The starting design was an antibody Fv modelled against a largely helical, ESAT-6-like protein from Mycobacteriaceae.

Target sequence: MSTDITVQFERTRQLAAELDAEAAKVKQILEEETALMADIGGMWSGTASEQFNQQYREWNKEADEEAQALDQLCAAVHAGIDTLNTTESDVAGMFT

Starting Fv: VH: QVQLQESGPGLVAPSQSLSITCTVSGFSLLSNSVNWVRQPPGKGLEWLGMIKSDGTTYYNSALKSRLSISKDNSKSQVFLKMNSLHTDDTARYYCARDNLSRLAYWGQGTTLTVSS VL: DIVLTQSPASLSASVGETVTITCRASGNIGWELAWYQQKQGKSPQLLVYYADILKDGVPSRFSGSGSGTQYSLKINSLQPDDFGSYYCQHLGSDPKTFGGGTKLEIK

This is the structural model for those sequences.
């Protein structure tokens, strides 16, 4: 068990935390844009409102898919780190 | 797979405190918010509050003086504490994931009975 | 804070009928409204968000409409599995609020 493995694990945990923070920022931006678009759409009526609503619907679906993809990516990274941490602990236990 | 599961004491005497834990899996509390909602028997849904990914909390204004929401990101747990319980606090308590302002994922809920 | 008023509080309808449930907001909330269904003994399930976007997997006989302060959930061709309670919810990032609910009973 080398210090290099421990340093790489700590670096990986730092990157995972940074990914979580960036995912949270992206989702906050999507929420703010969605709220803004809802306010804009509520101000209009008639044919312009119908066309805006169709584009807004497509945007909301894309935003939802992006948020879900970010969640899945963050979850996968953390699961991978948990697996590595368990494996390293088990191997270290063998040498003590 | 996104899951939320509530656990709590079940039965509590009036004037005591409630502590309910929401254990989550399949998503990170660092990038998702969690809401608490209760439902008294035979009645509607009442939003209690939420904790955002950055730790900021919001509460139902009528209950704010008695509520506290916190979390432990490393344990994937969110905590609801309510002080000074009344029999009117008897309800099923849910946690739900807040993503883009909507609650698509809910726990099963846990029943709290406040009775002497 | 935004208050949501649902009507009716309860209604009975037969299989095959079309029903409409309404939700009125105390102030302009644009499209920031969601609808949930709760069957007896189950957790709420999201049906509609942003007033009129149907969640994936929800049957197309459900539809939402409205903006500003007036919103409706319409259920076409009512099925036996549709009975239960329905709630509207304000989607804003500030205090969320639910409507009082509408109990839909099959005649």
């Amino acid at each position: 068990m080398s210090t290099d493995i421990t340093v790489q694990f700590e670096r990986t945990r730092q990157l995972a935390a940074e990914l979580d923070a960036e995912a949270a920022k992206v989702k906050q931006i999507l929420e703010e844009e969605t709220a803004l678009m809802a306010d804009i759409g509520g101000m209009w009526s008639g044919t312009a409102s119908e066309q805006f609503n169709q584009q807004y619907r497509e945007w909301n679906k894309e935003a939802d898919e992006e948020a879900q993809a970010l969640d899945q990516l963050c979850a996968a990274v953390h699961a991978g780190i948990d697996t590595l941490n368990t494996t390293e602990s088990d191997v270290a236990g063998m040498f003590t | 797979q996104v899951q939320l599961q509530e656990s709590g004491p079940g039965l509590v005497a009036p004037s005591q405190s409630l502590s309910i834990t929401c254990t989550v899996s399949g998503f990170s509390l660092l990038s998702n918010s969690v809401n608490w909602v209760r439902q008294p028997p035979g009645k509607g849904l009442e939003w209690l509050g939420m904790i955002k990914s950055d730790g900021t909390t919001y509460y139902n204004s009528a209950l704010k003086s008695r509520l506290s929401i916190s979390k432990d990101n490393s344990k994937s747990q969110v905590f609801l504490k309510m002080n000074s319980l009344h029999t009117d606090d008897t309800a099923r308590y849910y946690c739900a994931r807040d993503n883009l302002s909507r609650l698509a994922y809910w726990g099963q809920g846990t029943t709290l009975t406040v009775s002497s | 804070d935004i208050v949501l008023t649902q009507s009716p509080a309860s209604l009975s309808a037969s299989v095959g009928e079309t029903v409409t449930i309404t939700c009125r907001a105390s102030g302009n909330i644009g499209w920031e409204l969601a609808w949930y269904q709760q069957k007896q003994g189950k957790s709420p399930q999201l049906l509609v968000y942003y007033a009129d976007i149907l969640k994936d997997g929800v049957p197309s006989r459900f539809s939402g409409s409205g903006s500003g302060t007036q919103y409706s959930l319409k259920i076409n061709s009512l099925q036996p599995d549709d009975f239960g309670s329905y709630y509207c919810q304000h989607l804003g990032s500030d205090p969320k609020t639910f409507g009082g609910g509408t109990k839909l009973e099959i005649k």

Numbering runs sequentially along each chain, without an antibody scheme. All structures and binding outcomes here were computed, and none was checked by experiment.

The heavy chain lay near the target's Lys27, with CDR-H3 reaching across neighbouring helices. Heavy-chain Leu100 rested against target Leu30, Glu31, Asp64 and Ala67, while heavy-chain Arg97 and Arg102 formed salt bridges with target Asp71 and Asp64. Light-chain Trp31 covered the target from Met37 to Tyr56, and light-chain Asp52 paired with target Arg57. Each variant was compared with the working design, the best one so far.

Heavy-chain S28F/L100E with light-chain W31F/Y50H came out behind in the prediction. No reliable pose emerged. Glu100 would have put a negative charge near target Glu31 and Asp64, a plausible problem, but the other mutations could also have contributed.

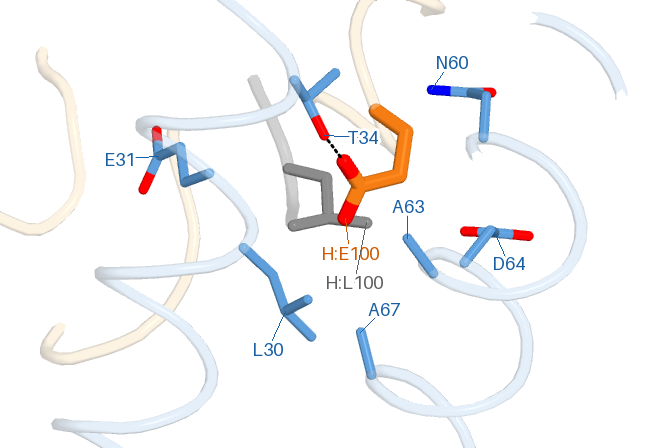
Heavy-chain L100E near target Leu30, Glu31 and Asp64, with the old side chain gray, the new one orange and target residues blue. These views use one predicted model apiece and draw its polar contacts as dashes; the text follows the consensus of the predictions, so the two can differ.

Heavy-chain N99Y left predicted affinity about the same. Where the CDR-H3 asparagine had only grazed the target, tyrosine hydrogen-bonded to the backbone of Lys27 and lay against Lys27, Glu31 and Ala67. Neighbouring heavy-chain Leu100, however, lost contact with target Leu30 and Ala67, so gains and losses may have cancelled. The mutation was not kept.

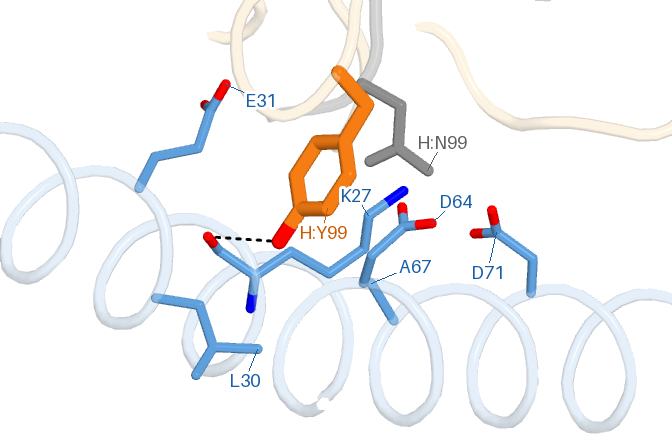
Heavy-chain N99Y among target Lys27, Glu31 and Ala67.

Light-chain W31I was predicted to bind more tightly and became the working design. The CDR-L1 tryptophan had spread over target Met37, Ala38, Gly41, Asn53 and Tyr56, whereas isoleucine sat against Asn53, Tyr56 and Arg57. Light-chain Asn28 gained a hydrogen bond to the backbone of target Trp44, and light-chain Glu32 settled against target Tyr56. The smaller hydrophobic side chain may have let the whole loop seat better.

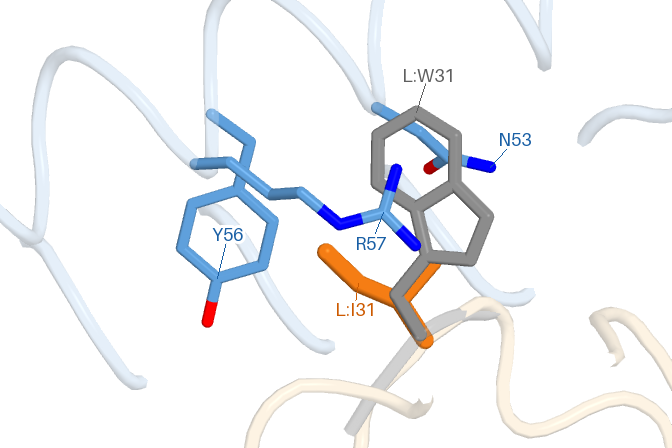
Light-chain W31I beside target Asn53, Tyr56 and Arg57, with the old binder laid onto the new pose.

Heavy-chain L30R with light-chain I31W/E32S/D52S made no appreciable difference to the prediction and was set aside. The pose shifted, with the restored tryptophan covering target Ala38, Gly41, Phe52, Asn53 and Tyr56. The serines gave up the hydrogen bond to target Tyr56 and the salt bridge to Arg57, while the new arginine reached target Asp20. Fresh hydrogen bonds to target Glu31 and Asp64 perhaps compensated.

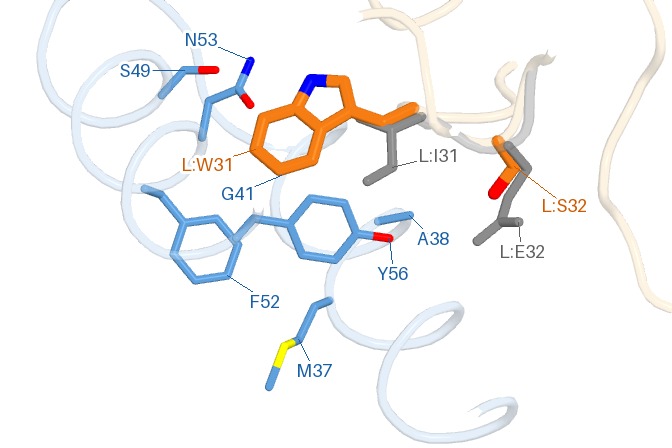
Light-chain I31W/E32S near target Ala38, Phe52 and Tyr56, with the old binder laid onto the new pose.

Predicted affinity decreased with heavy-chain L100M and light-chain E32D. Methionine kept much of leucine's footprint, trading target Asp64 for Ala67. The shorter aspartate still hydrogen-bonded to target Tyr56 but no longer lay against it or Ala38. Heavy-chain Asp98 also ended up near the like-charged target Glu31. Looser packing or repulsion could explain the result, and neither mutation was kept.

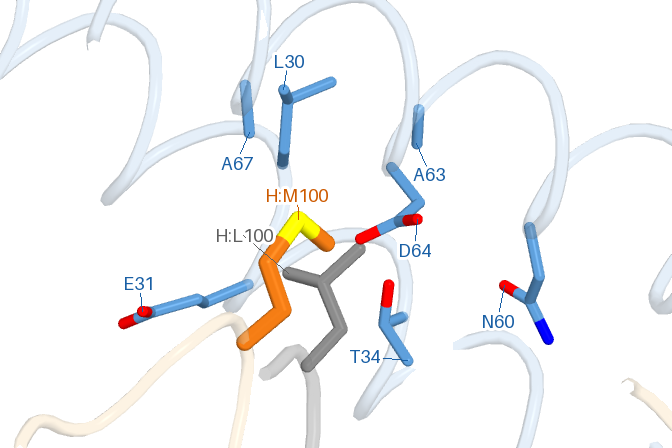
Heavy-chain L100M among target Leu30, Glu31, Ala63 and Ala67.

Heavy-chain K52Y/D54H with light-chain E32S/Y50H came out roughly level in the prediction, so the working design stayed. The new CDR-H2 rings made fuller contact with the target, tyrosine at Glu31 and histidine at Gln28 and Glu32. On the light chain, His50 kept the hydrogen bond to target Asn60 but not the one to Arg57, and Ser32 lost its bond to Tyr56. Gains on one chain may have offset losses on the other.

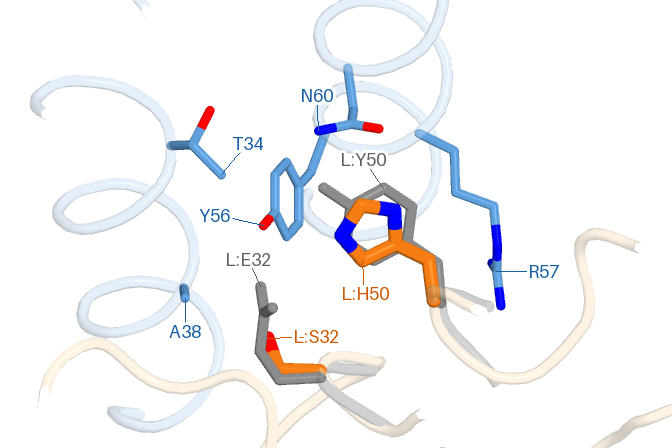
Light-chain E32S/Y50H near target Ala38, Tyr56, Arg57 and Asn60.

Heavy-chain S53N was predicted to bind more weakly and was dropped. The CDR-H2 serine had brushed target Gln28 and Glu31, and asparagine was just as marginal near Ala24 and Gln28. These contacts did not explain the decline.

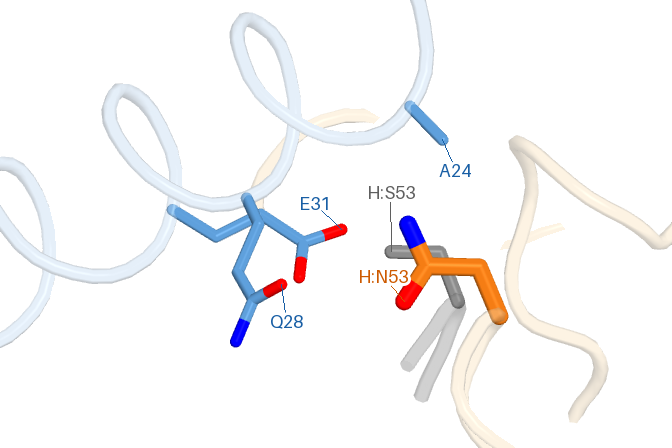
Heavy-chain S53N near target Ala24, Gln28 and Glu31.

With heavy-chain S33Y, predicted affinity decreased. The CDR-H1 serine had hydrogen-bonded to target Glu31, and with tyrosine the complex could not be modelled confidently. The ring was probably too bulky for a position so close to the helix.

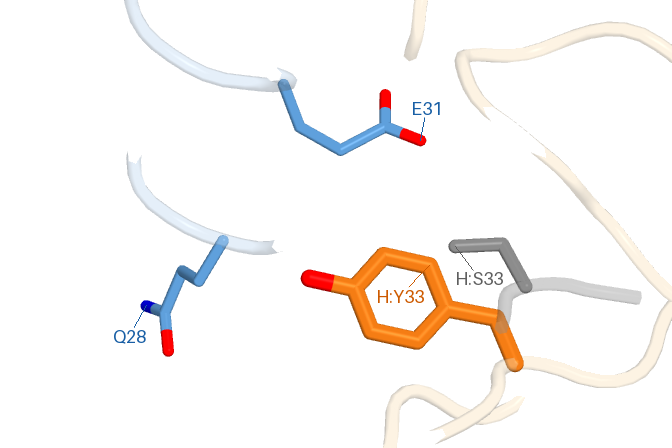
Heavy-chain S33Y beside target Gln28 and Glu31.

Light-chain D52Y came out behind in the prediction, with no dependable pose. It removed the CDR-L2 salt bridge to target Arg57. Since serine had been tolerated here in a shifted, multiply mutated variant, tyrosine's bulk may have mattered along with the lost charge.

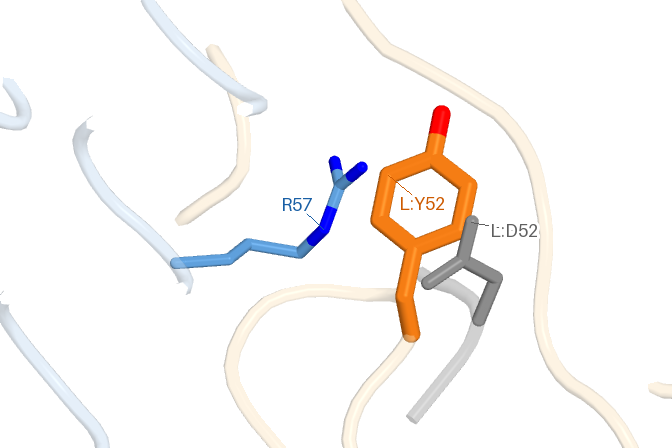
Light-chain D52Y beside target Arg57.

Heavy-chain S31T combined with light-chain D52Y was predicted to bind more weakly. Heavy-chain Ser31 had rested on target Ala24 and hydrogen-bonded through its backbone to Lys27, but the variant's placement was uncertain. D52Y had done the same alone, so little could be learned about threonine.

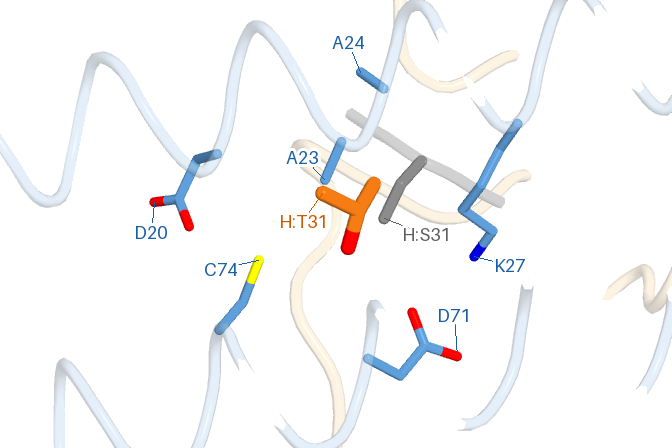
Heavy-chain S31T near target Asp20, Ala24 and Lys27.

Predicted affinity decreased for heavy-chain S53D/L100F with light-chain N28S/S93T. Phenylalanine retained leucine's contacts and added target Ala67, while the aspartate hardly reached the target. Light-chain Ser28 lost asparagine's hydrogen bonds to the backbone of target Gly42 and Trp44, and light-chain Thr93 lost serine's bond to target Asp39. Those polar losses may have outweighed any extra packing. The working design still carried only W31I.

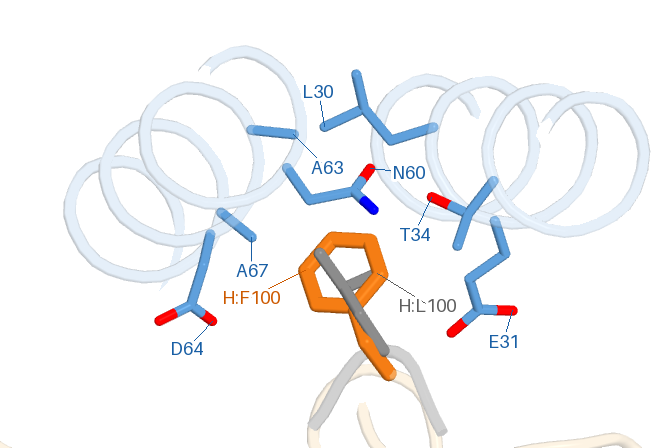
Heavy-chain L100F among target Leu30, Glu31, Asp64 and Ala67.

Light-chain Y50I came out ahead in the prediction and was carried forward. The CDR-L2 tyrosine had hydrogen-bonded to target Asn60 and, through its backbone, to Arg57. Isoleucine simply nestled against both, and heavy-chain Arg102 picked up a hydrogen bond to Asn60. A compact hydrophobic group apparently fitted well here while leaving that amide available to another partner.

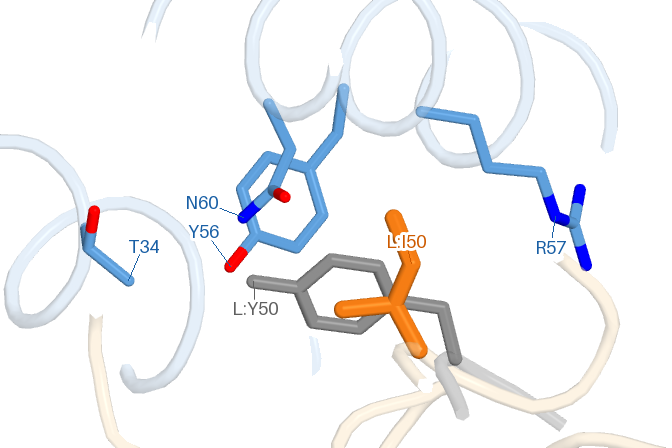
Light-chain Y50I beside target Tyr56, Arg57 and Asn60.

Heavy-chain S33N/S53A/D54S/N99Y increased predicted affinity, and the whole set joined the working design. Asn33 hydrogen-bonded to target Glu31, which serine had by then only skimmed. Ala53 gained contact with target Gln28, and Tyr99 again bonded to the backbone of target Lys27 while lying against Glu31 and Ala67. Ser54 remained peripheral, but removed a negative charge near an acidic patch. Heavy-chain Lys52 formed a salt bridge with target Glu32, although heavy-chain Arg97 lost its bridge to Asp71. N99Y had been neutral on an earlier background, and no single mutation could take the credit.

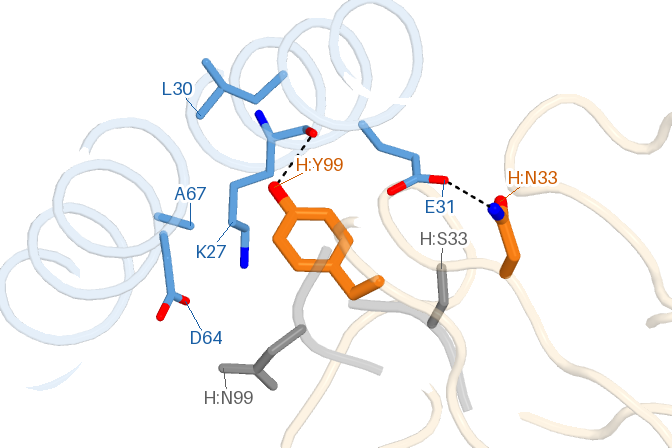
Heavy-chain S33N/N99Y around target Lys27, Glu31 and Ala67.

The variant with heavy-chain N32H and light-chain P95S was predicted to bind more tightly, and both mutations were kept. Histidine lightly touched target Lys27, where asparagine no longer had a steady contact, and neither proline nor serine at light-chain 95 engaged the target. Some packing at target Glu31 and Tyr56 was even lost. The contacts offered no clear explanation, though a change in loop conformation was possible.

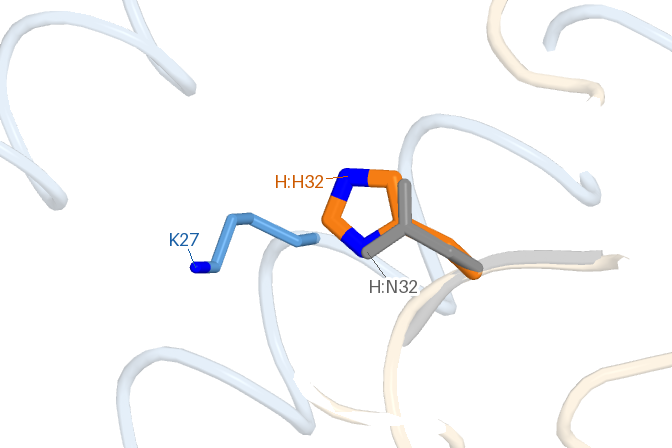
Heavy-chain N32H beside target Lys27.

Heavy-chain N33R/L100W came out far behind in the prediction. Arginine made a salt bridge with target Glu31, and tryptophan covered more of the target than leucine had, adding Leu30 and Ala67. However, heavy-chain Tyr99 lost its hydrogen bond to target Lys27 and its contact with Glu31, and heavy-chain Ser101 lost its bond to target Tyr56. The larger side chains may have crowded CDR-H3 out of position, and they were discarded.

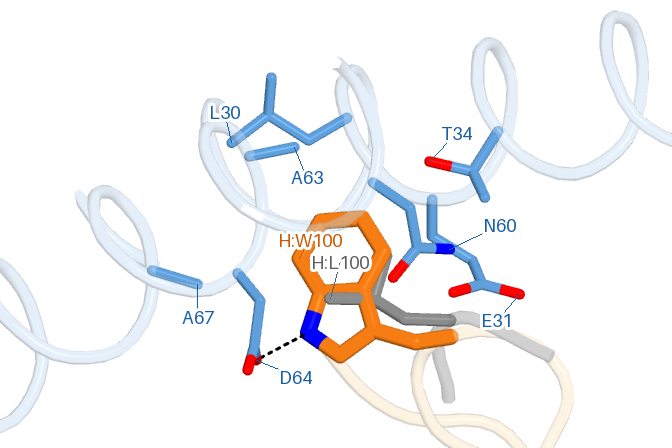
Heavy-chain L100W among target Leu30, Glu31, Thr34 and Asp64.

Light-chain N28E left predicted affinity essentially unchanged and was not adopted. Asparagine had hydrogen-bonded to the backbone of target Gly42 and Trp44, while glutamate only skirted them. Those bonds therefore seemed dispensable in this design.

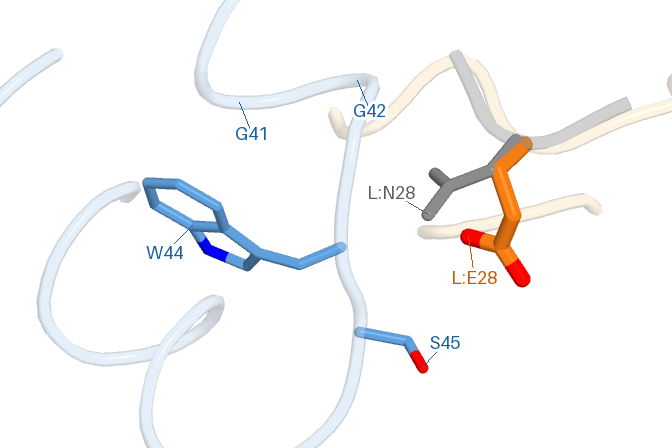
Light-chain N28E near target Gly42 and Trp44.

Heavy-chain K52R/Y99N with light-chain I31W/I50Y was predicted to bind more weakly. Arginine paired with target Glu31 instead of Glu32, and Asn99 exchanged tyrosine's packing for hydrogen bonds to target Lys27 and Asp71. On the light chain, Trp31 met target Thr34, Tyr56 and Arg57, while Tyr50 bonded through its backbone to Arg57 but lost isoleucine's fit against Tyr56 and Asn60. The pose shifted, and heavy-chain Asn33 lost its bond to target Glu31. Undoing both beneficial isoleucines probably contributed, though their share could not be separated.

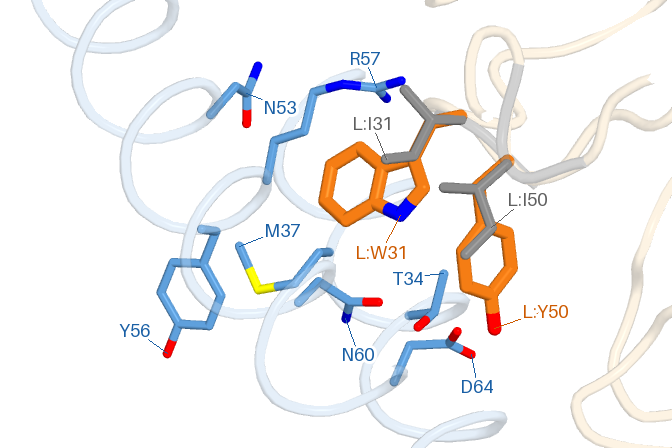
Light-chain I31W/I50Y near target Thr34, Tyr56, Arg57 and Asn60, with the old binder laid onto the new pose.

The best design overall carried heavy-chain N32H/S33N/S53A/D54S/N99Y and light-chain W31I/Y50I/P95S. It came out far ahead of the start in the prediction, with a confidently modelled interface.

Final Fv: VH: QVQLQESGPGLVAPSQSLSITCTVSGFSLLSHNVNWVRQPPGKGLEWLGMIKASGTTYYNSALKSRLSISKDNSKSQVFLKMNSLHTDDTARYYCARDYLSRLAYWGQGTTLTVSS VL: DIVLTQSPASLSASVGETVTITCRASGNIGIELAWYQQKQGKSPQLLVYIADILKDGVPSRFSGSGSGTQYSLKINSLQPDDFGSYYCQHLGSDSKTFGGGTKLEIK

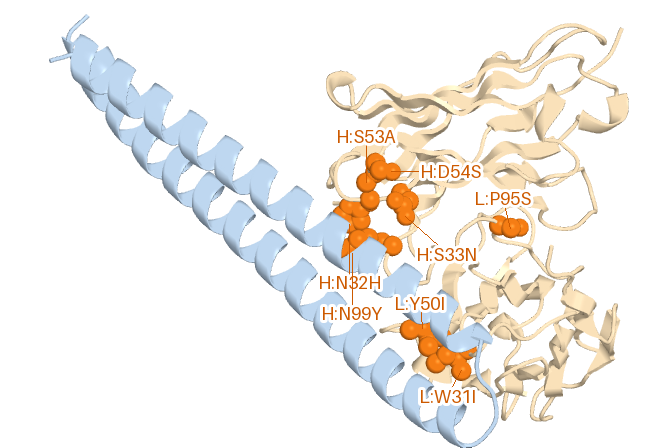
The final complex, with the target pale blue, the binder pale orange and side chains that differ from the start as orange spheres.

For this target, the predictions favored compact hydrophobic side chains at light-chain 31 and 50, against the target surface formed by Asn53, Tyr56, Arg57 and Asn60. These isoleucines were the only gains traced to single mutations. Around them, light-chain Glu32 hydrogen-bonded to target Tyr56 and light-chain Asp52 paired with Arg57, although neither appeared indispensable.

On the heavy chain, the favored arrangement had a modest hydrogen-bonding side chain at 33 for target Glu31, a small one at 53 by Gln28, and tyrosine at 99 across Lys27, Glu31 and Ala67. Leucine at 100 sat against target Thr34, Ala63 and Asp64, while positive charges at heavy-chain 52 and 102 met target Glu32 and Asp64. Heavy-chain His32 and light-chain Ser95 helped as a pair, for unclear reasons.

The predictions argued against bulk at heavy-chain 33, asparagine at heavy-chain 53 and tyrosine at light-chain 52. Every variant replacing heavy-chain Leu100 also fell behind, though always alongside other mutations. Extra contact from a larger side chain was no guarantee of better predicted binding, especially when neighbouring residues lost theirs.